# Fitting an antibody to an Xcc1710-like domain

How can a binder cover greasy side chains without stranding the polar groups that lie among them? That is the problem posed by this site on the Xcc1710-like domain-containing protein of a Gammaproteobacteria bacterium, where strands, helices and loops mix hydrocarbon with charges and exposed backbone. Every statement about binding here is inferred from predicted structures, and nothing has been measured.

The target sequence, possibly one domain of the protein: MELTKDNSNNNNFIKNYENHIVYIGNSVYKKNIIISRRKIDVWNIIGIESLSIDDFSLILDLNPEIVIVGTGDKFLSPNPEILYNLNNNNIGLEYMITESACKTFNVLLSENRNVVAALYL

The starting antibody Fv: VH: QVQLVESGGGLVQPGGSLRLSCAASGFSISFLVMSWVRQAPGKGLEWVSAIGGNAGDTYYADSVKGRFTISRDNSKNTLYLQMNSLRAEDTAVYYCARLGPSSYPEELPGVWGQGTLVTVSS VL: QSALTQPASVSGSPGQSITISCTGTSSDVEYLRYVSWYQQHPGKAPKLMIYGDSYRPSGVSNRFSGSKSGNTASLTISGLQAGDEADYYCSSEAYGEPRHVFGTGTKVEIK

Predicted structure:
Amino acid sequence: MELTKDNSNNNNFIKNYENHIVYIGNSVYKKNIIISRRKIDVWNIIGIESLSIDDFSLILDLNPEIVIVGTGDKFLSPNPEILYNLNNNNIGLEYMITESACKTFNVLLSENRNVVAALYL
Amino acid sequence: QVQLVESGGGLVQPGGSLRLSCAASGFSISFLVMSWVRQAPGKGLEWVSAIGGNAGDTYYADSVKGRFTISRDNSKNTLYLQMNSLRAEDTAVYYCARLGPSSYPEELPGVWGQGTLVTVSS
Amino acid sequence: QSALTQPASVSGSPGQSITISCTGTSSDVEYLRYVSWYQQHPGKAPKLMIYGDSYRPSGVSNRFSGSKSGNTASLTISGLQAGDEADYYCSSEAYGEPRHVFGTGTKVEIK
């Protein structure tokens, strides 16, 4: 399974998602967050149904290969403006419920992909 | 060149079972929302099922819930639809499709297979 | 079995513009979300013409345009050509699931 300590020690693998709380390392996150391999930031959005491209400015600065958006307990489709802009930057975008987003992020991270997850909790 | 190819359709009696396959090429389906859509002869399009980013993230139309199971084998880049307890009203051409956004520019939304015919008849 | 409401047929002469409507009417989709439009010729798989209400995929003629106002989406085909004769379906995502609801379909006829 795990062959090296270096991956687990420095990577932001999500330990658990339960009751709208994300557990990463020794930290607990109750507010919306943006997660990449080495960084975690607060995701300051008005609401998951009213996202705009401006809500992705920090994500664009990370220049990821793939963005996974966790939409909470209910699935929401991507805003076409956001999809259009990210695709023009050669950035993949996929929406899913937050529980699935956590699992997908960990899988892609373990595959050494340049992934960012933006999680609505 | 992205492509979806369905297979596994055929003639089956009511109460029978079939397993449909959808082989993807030119793009990976591993974390994408993938869907099955069907079209009865001479009728419109009907959404049947979708699978999301992981194996447990499955969704079904009420008309097939409990009888159909969607799954995916990422190592084979293949989507499946297991159809049990088939009824005459399940007779249709079954398409697999990428209805959601692409994760990469070359995997644009709107990729459909050519379909596979399922006929449920005694 | 919910479906979005479309007219059964729309006809036009070569060179004219036509508009196909699509209205949300089901308990699964009370209001349209991001709407797609598909063209389907007999015996063929559907082809995506418009997504996200008004975006055109690469390779789709700019004679096809989409719009949405309130709970009604529209596909407009300008400069109508014989090759546009086909069935057209709208679709919308349902709220809360990656489920799509298709319209009843519209046959476009060239007269």

The prefixes H: and L: mark the antibody's heavy and light chains, and residues without a prefix belong to the target. Numbering is sequential along each chain. Each step is compared with the parent sequence, meaning the best design up to that point.

## The heavy-chain loops

Should H:Asn54Tyr be considered a downgrade from the starting design? No, it is a predicted upgrade. In CDR-H2, the asparagine hydrogen-bonds to Ser100. The tyrosine instead lies against Lys103, Thr104 and Val107 on the same helix, while the backbone of H:Ala55 takes over the bond to Ser100. The ring probably helps by covering more of the helix without leaving the serine unpaired. This variant becomes the parent sequence.

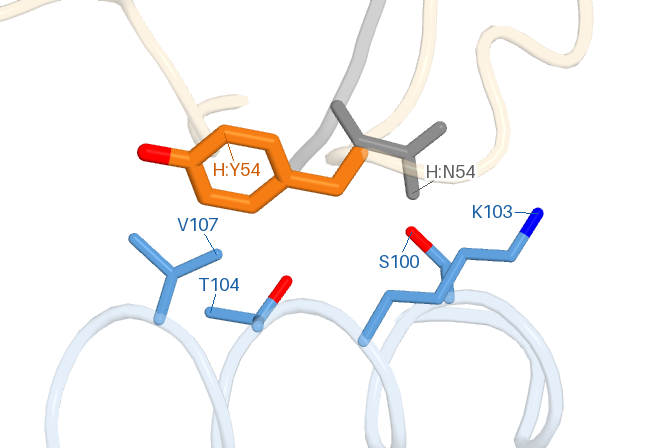
H:Asn54Tyr near Ser100, Lys103, Thr104 and Val107, with the old side chain gray, the new one orange and target residues blue. Only one of the repeated predictions is pictured each time, with dashes for its possible hydrogen bonds; a bond that most other predictions lack is treated as absent in the text.

Which direction does predicted binding move with H:Glu106Ser? Nowhere; it stays about flat. This CDR-H3 glutamate has no lasting contact with the target, and serine only grazes Asn87 and Asn90. Elsewhere, H:Phe31 reaches Leu108 and the H:Tyr54 backbone bonds to Thr104, while CDR-H2 lets go of Glu99, Ser100 and Lys103 at positions 54 and 55. The mutation is not kept.

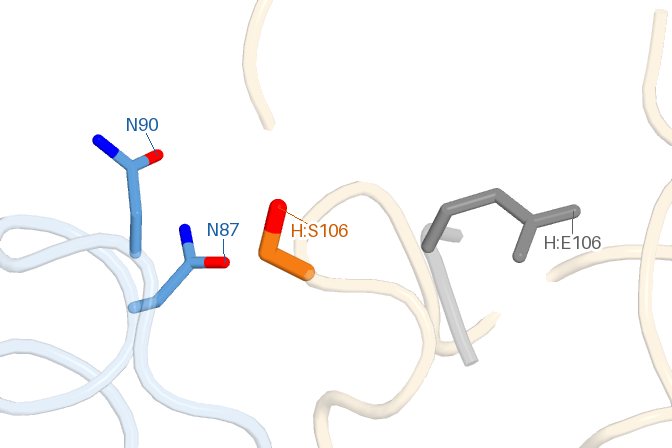
H:Glu106Ser beside Asn87 and Asn90.

## The light chain and the neighbouring heavy-chain loops

Would dropping L:Tyr51Arg from the panel mean missing a better binder? No, drop it; predicted binding declines sharply. This framework tyrosine rests on Leu83, and with arginine the complex can no longer be modelled reliably. A flexible, charged side chain is presumably a poor substitute for a ring beside leucine.

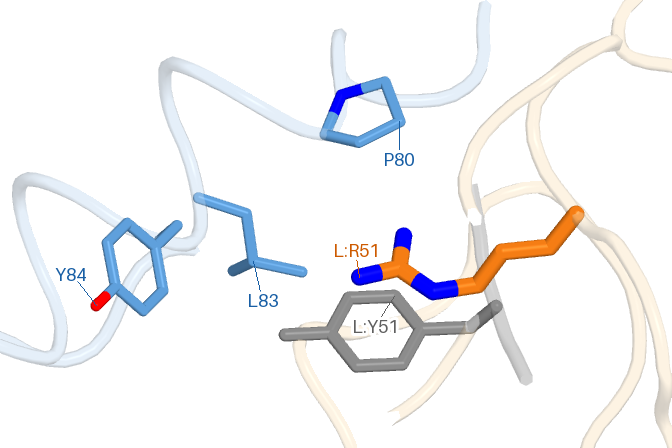
L:Tyr51Arg with Pro80, Leu83 and Tyr84.

Would you expect L:Glu97Ser to loosen the binder's hold? No, the modelled hold is essentially unchanged. Both residues merely brush Phe75 from CDR-L3, so the charge appears to contribute little. The heavy-chain contacts shift just as they do with H:Glu106Ser, which suggests that this rearrangement is not specific to either mutation. The parent sequence stays.

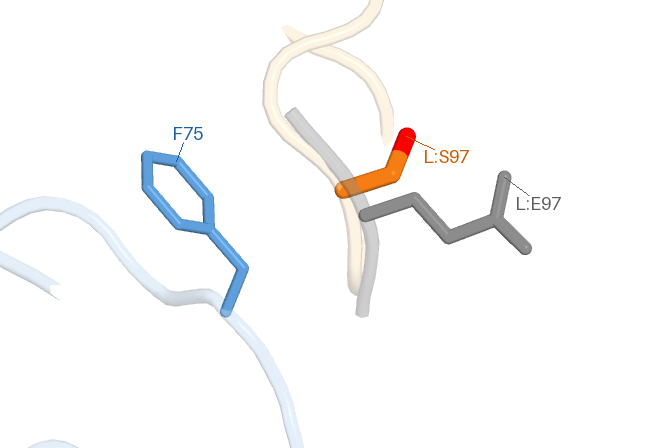
L:Glu97Ser next to Phe75.

Is H:Glu106Ser + L:His100Gln a downgrade from the parent sequence? No, the prediction is an upgrade. H:Ser106 skims Asn87, and neither histidine nor glutamine at L:100, in CDR-L3, keeps up any target contact. The same heavy-chain rearrangement recurs, so the contacts do not explain the gain. Since the serine alone changes little, the benefit may come from the glutamine or from the combination. Both mutations are carried forward.

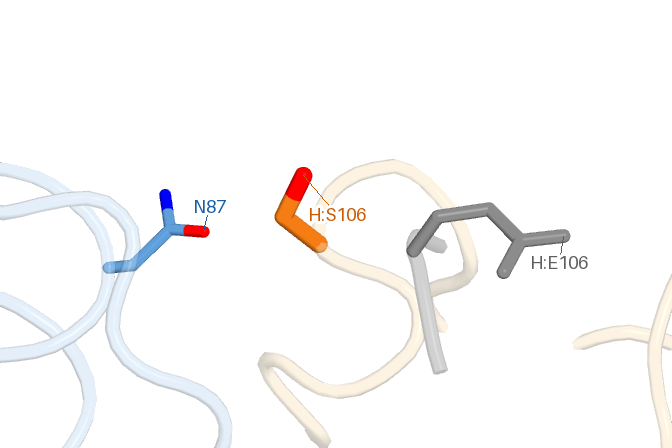
H:Glu106Ser, one mutation of the pair, beside Asn87.

Which way does H:Asp57Thr + L:Pro98Met move predicted binding? Steeply downward. In the parent sequence, H:Asp57 of CDR-H2 touches Ile97 and hydrogen-bonds to Ser100, while L:Pro98 of CDR-L3 leans on Phe75. The variant has no dependable modelled placement. Threonine removes a carboxylate that suits the serine hydroxyl, and methionine removes a ring that stiffens the loop. Either loss could be responsible.

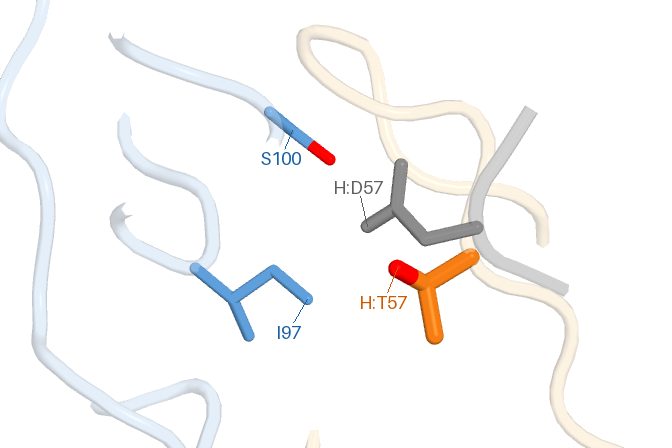
H:Asp57Thr near Ile97 and Ser100, with the variant laid onto the earlier design's pose.

Suppose we leave out L:Tyr55Thr: do we miss a better binder? No, it is predicted to bind far worse. The CDR-L2 tyrosine sits against Pro80 and Tyr84, whereas threonine holds no contact and seems too short to reach them. H:Tyr104 also parts from Glu65. A new hydrogen bond from L:Tyr34 to the Asn79 backbone evidently does not compensate.

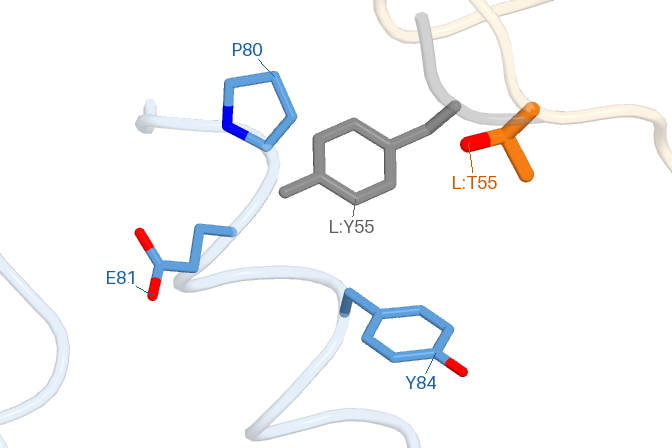
L:Tyr55Thr with Pro80, Glu81 and Tyr84.

Should L:Tyr34Phe loosen the antibody's grip? No, the computed grip is about the same. In CDR-L1, the tyrosine lies along Pro78, Asn79 and Pro80, and phenylalanine settles against Pro80 and Leu83. The hydroxyl thus appears dispensable in this parent sequence, perhaps because the ring still finds nonpolar surface. Tyrosine is retained.

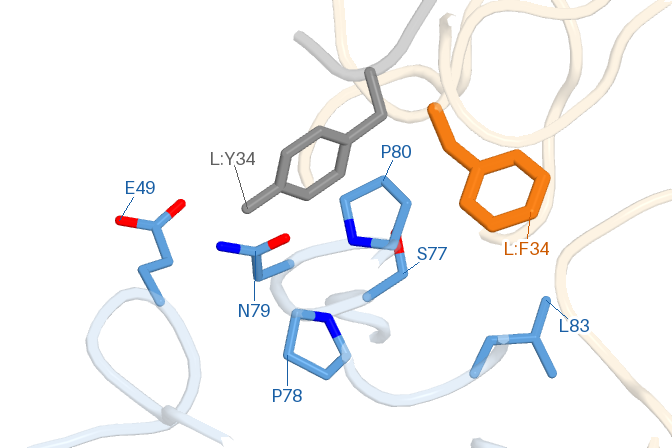
L:Tyr34Phe among Glu49, Ser77, Pro78, Asn79, Pro80 and Leu83.

## CDR-H1 and CDR-H2 at the helix and strands

Does H:Tyr54Ile count as a downgrade? Yes, a large predicted one. The tyrosine covers Thr104 and Val107 and bonds to Thr104 through its backbone, but the isoleucine variant yields no trustworthy arrangement of the complex. Even the polar starting asparagine supports an interface, so lost hydrophobic area cannot be the whole reason. Isoleucine branches next to the backbone, unlike the other two, and may distort the loop or crowd the helix.

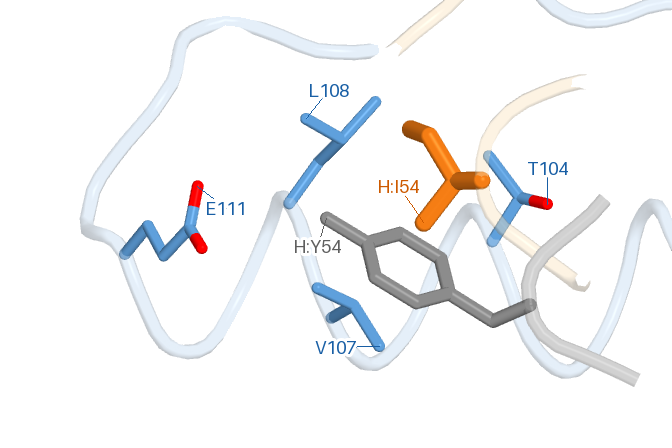
H:Tyr54Ile facing Thr104, Val107, Leu108 and Glu111.

Where does predicted binding go with H:Gly52Ser? Upward. The CDR-H2 glycine has no regular target contact, while serine lightly meets Phe75, Tyr95 and Met96. H:Val33 also comes to rest on Phe75, and L:Tyr34 bonds to the Asn79 backbone. A small side chain may fill spare room and steady the loop, helping its neighbours to seat. The mutation joins the parent sequence.

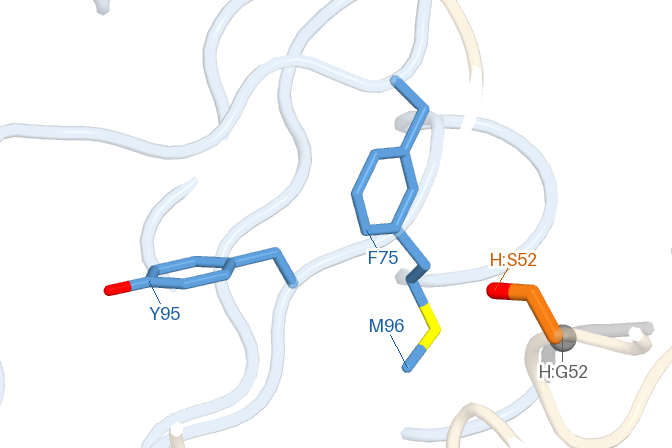
H:Gly52Ser near Phe75, Tyr95 and Met96.

Would discarding H:Phe31Gln cost us a better binder? No, its expected binding is much weaker. This CDR-H1 ring nestles among Ile66, Ile68, Glu94, Thr104 and Leu108, bridging the strands and a helix. Glutamine keeps only a glancing touch on Glu94. Its polar amide is probably ill suited to this largely hydrophobic patch.

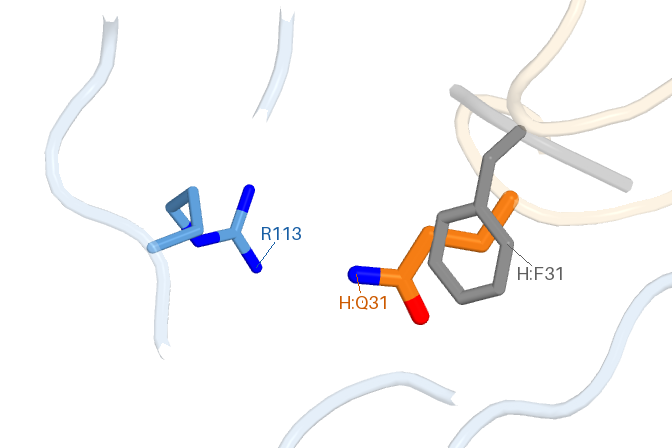
H:Phe31Gln and Arg113, with the old binder laid onto the new pose.

Would you expect H:Gly53Val to slacken the hold? Yes, the modelled hold loosens greatly. The glycine in CDR-H2 lies just within reach of Met96 and Thr104. Valine presses against Met96, but H:Phe31 loses Ile68, and H:Val33 loses both Phe75 and its backbone bond to Glu94. The added bulk seems to prop the neighbouring loop away, costing more than the new contact supplies.

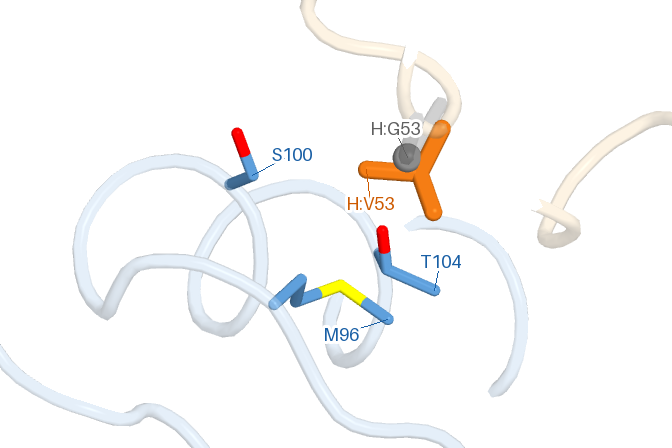
H:Gly53Val with Met96, Ser100 and Thr104.

## The CDR3 loops and their surroundings

Is H:Pro101Asp + H:Ser102Tyr a downgrade from the parent sequence? No, it is predicted to be essentially a lateral move. In CDR-H3, the proline rests on Leu83, and the serine grazes Leu83 and Asn87. After the change, aspartate only brushes Tyr95, while the new tyrosine lies against Phe75 and Tyr95. Aromatic contact may offset the loss at Leu83, though neither mutation is tried alone. The pair is not kept.

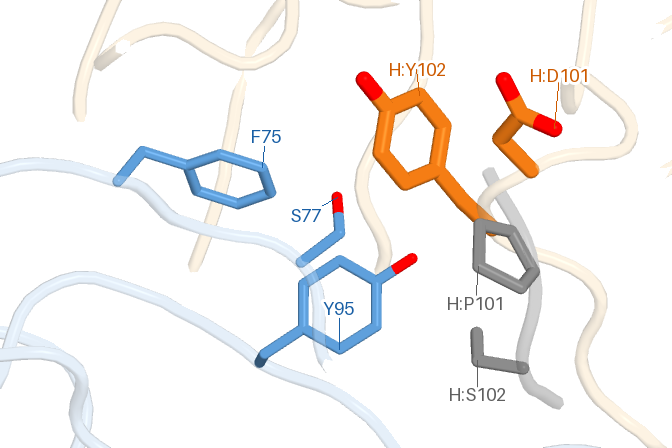
H:Pro101Asp + H:Ser102Tyr near Phe75, Ser77 and Tyr95, with the old binder laid onto the new pose.

In which direction does H:Ala55Val + L:Tyr95Phe take predicted binding? Far downward. The antibody shifts on the target, and the faint contact of H:55 in CDR-H2 moves from Lys103 to Glu94. In CDR-L3, L:Tyr95 lies against Leu76, but phenylalanine stays out of contact. H:Val33 also loses Phe75, L:Tyr34 loses Pro78, and L:Arg33 gives up its bond to the Ser77 backbone. Extra bulk in CDR-H2 or the missing hydroxyl could start the shift, and this step cannot separate them.

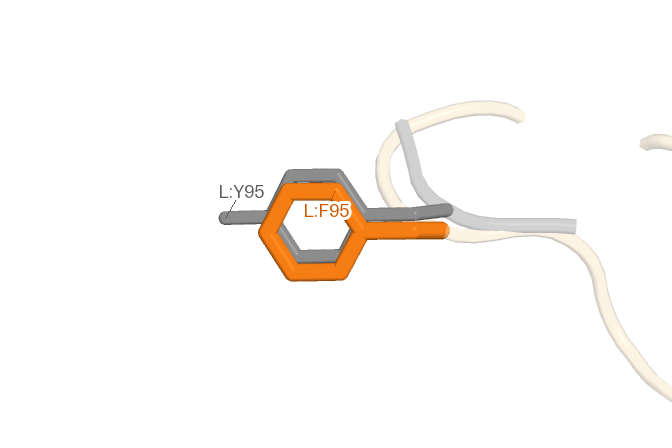
L:Tyr95Phe, with the old binder laid onto the new pose and no target residue close enough to draw.

## The whole interface

The best design carries H:Gly52Ser + H:Asn54Tyr + H:Glu106Ser + L:His100Gln. It is predicted to bind far better than the start, with a confidently modelled interface.

Its sequence: VH: QVQLVESGGGLVQPGGSLRLSCAASGFSISFLVMSWVRQAPGKGLEWVSAISGYAGDTYYADSVKGRFTISRDNSKNTLYLQMNSLRAEDTAVYYCARLGPSSYPSELPGVWGQGTLVTVSS VL: QSALTQPASVSGSPGQSITISCTGTSSDVEYLRYVSWYQQHPGKAPKLMIYGDSYRPSGVSNRFSGSKSGNTASLTISGLQAGDEADYYCSSEAYGEPRQVFGTGTKVEIK

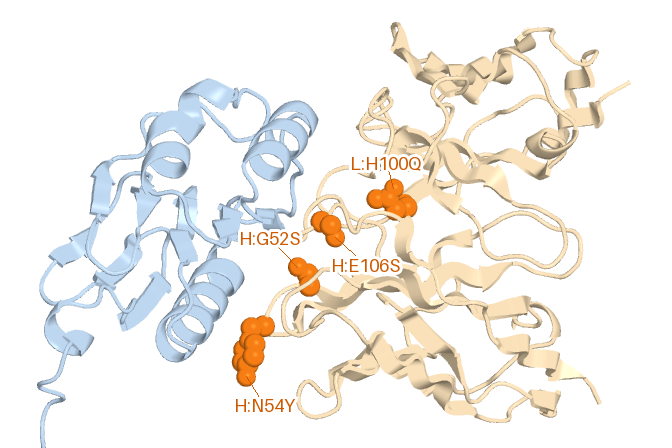
The final complex, with the target pale blue, the binder pale orange and side chains that differ from the start as orange spheres.

What does this target want from a binder? The predictions favor aromatic rings on its nonpolar patches: H:Phe31 at Ile66, Ile68 and Leu108, H:Tyr54 at Thr104 and Val107, and L:Tyr55 at Pro80 and Tyr84. They also favor keeping L:Tyr51, while either tyrosine or phenylalanine serves at L:34. In CDR-H2, they favor a small serine at H:52 and glycine at H:53.

Polar pairings complete the modelled interface, although none is tested in isolation. H:Arg98 forms a salt bridge with Glu94, H:Asp57 bonds to Ser100, L:Glu93 to Ser77, and L:Gly96 to the Phe75 backbone. Glutamate and serine do about equally well at the peripheral H:106 and L:97.

The predictions argue against replacing the rings at H:31, L:51 and L:55 with polar or charged side chains, and against crowding H:53 or H:54 with residues that branch next to the backbone.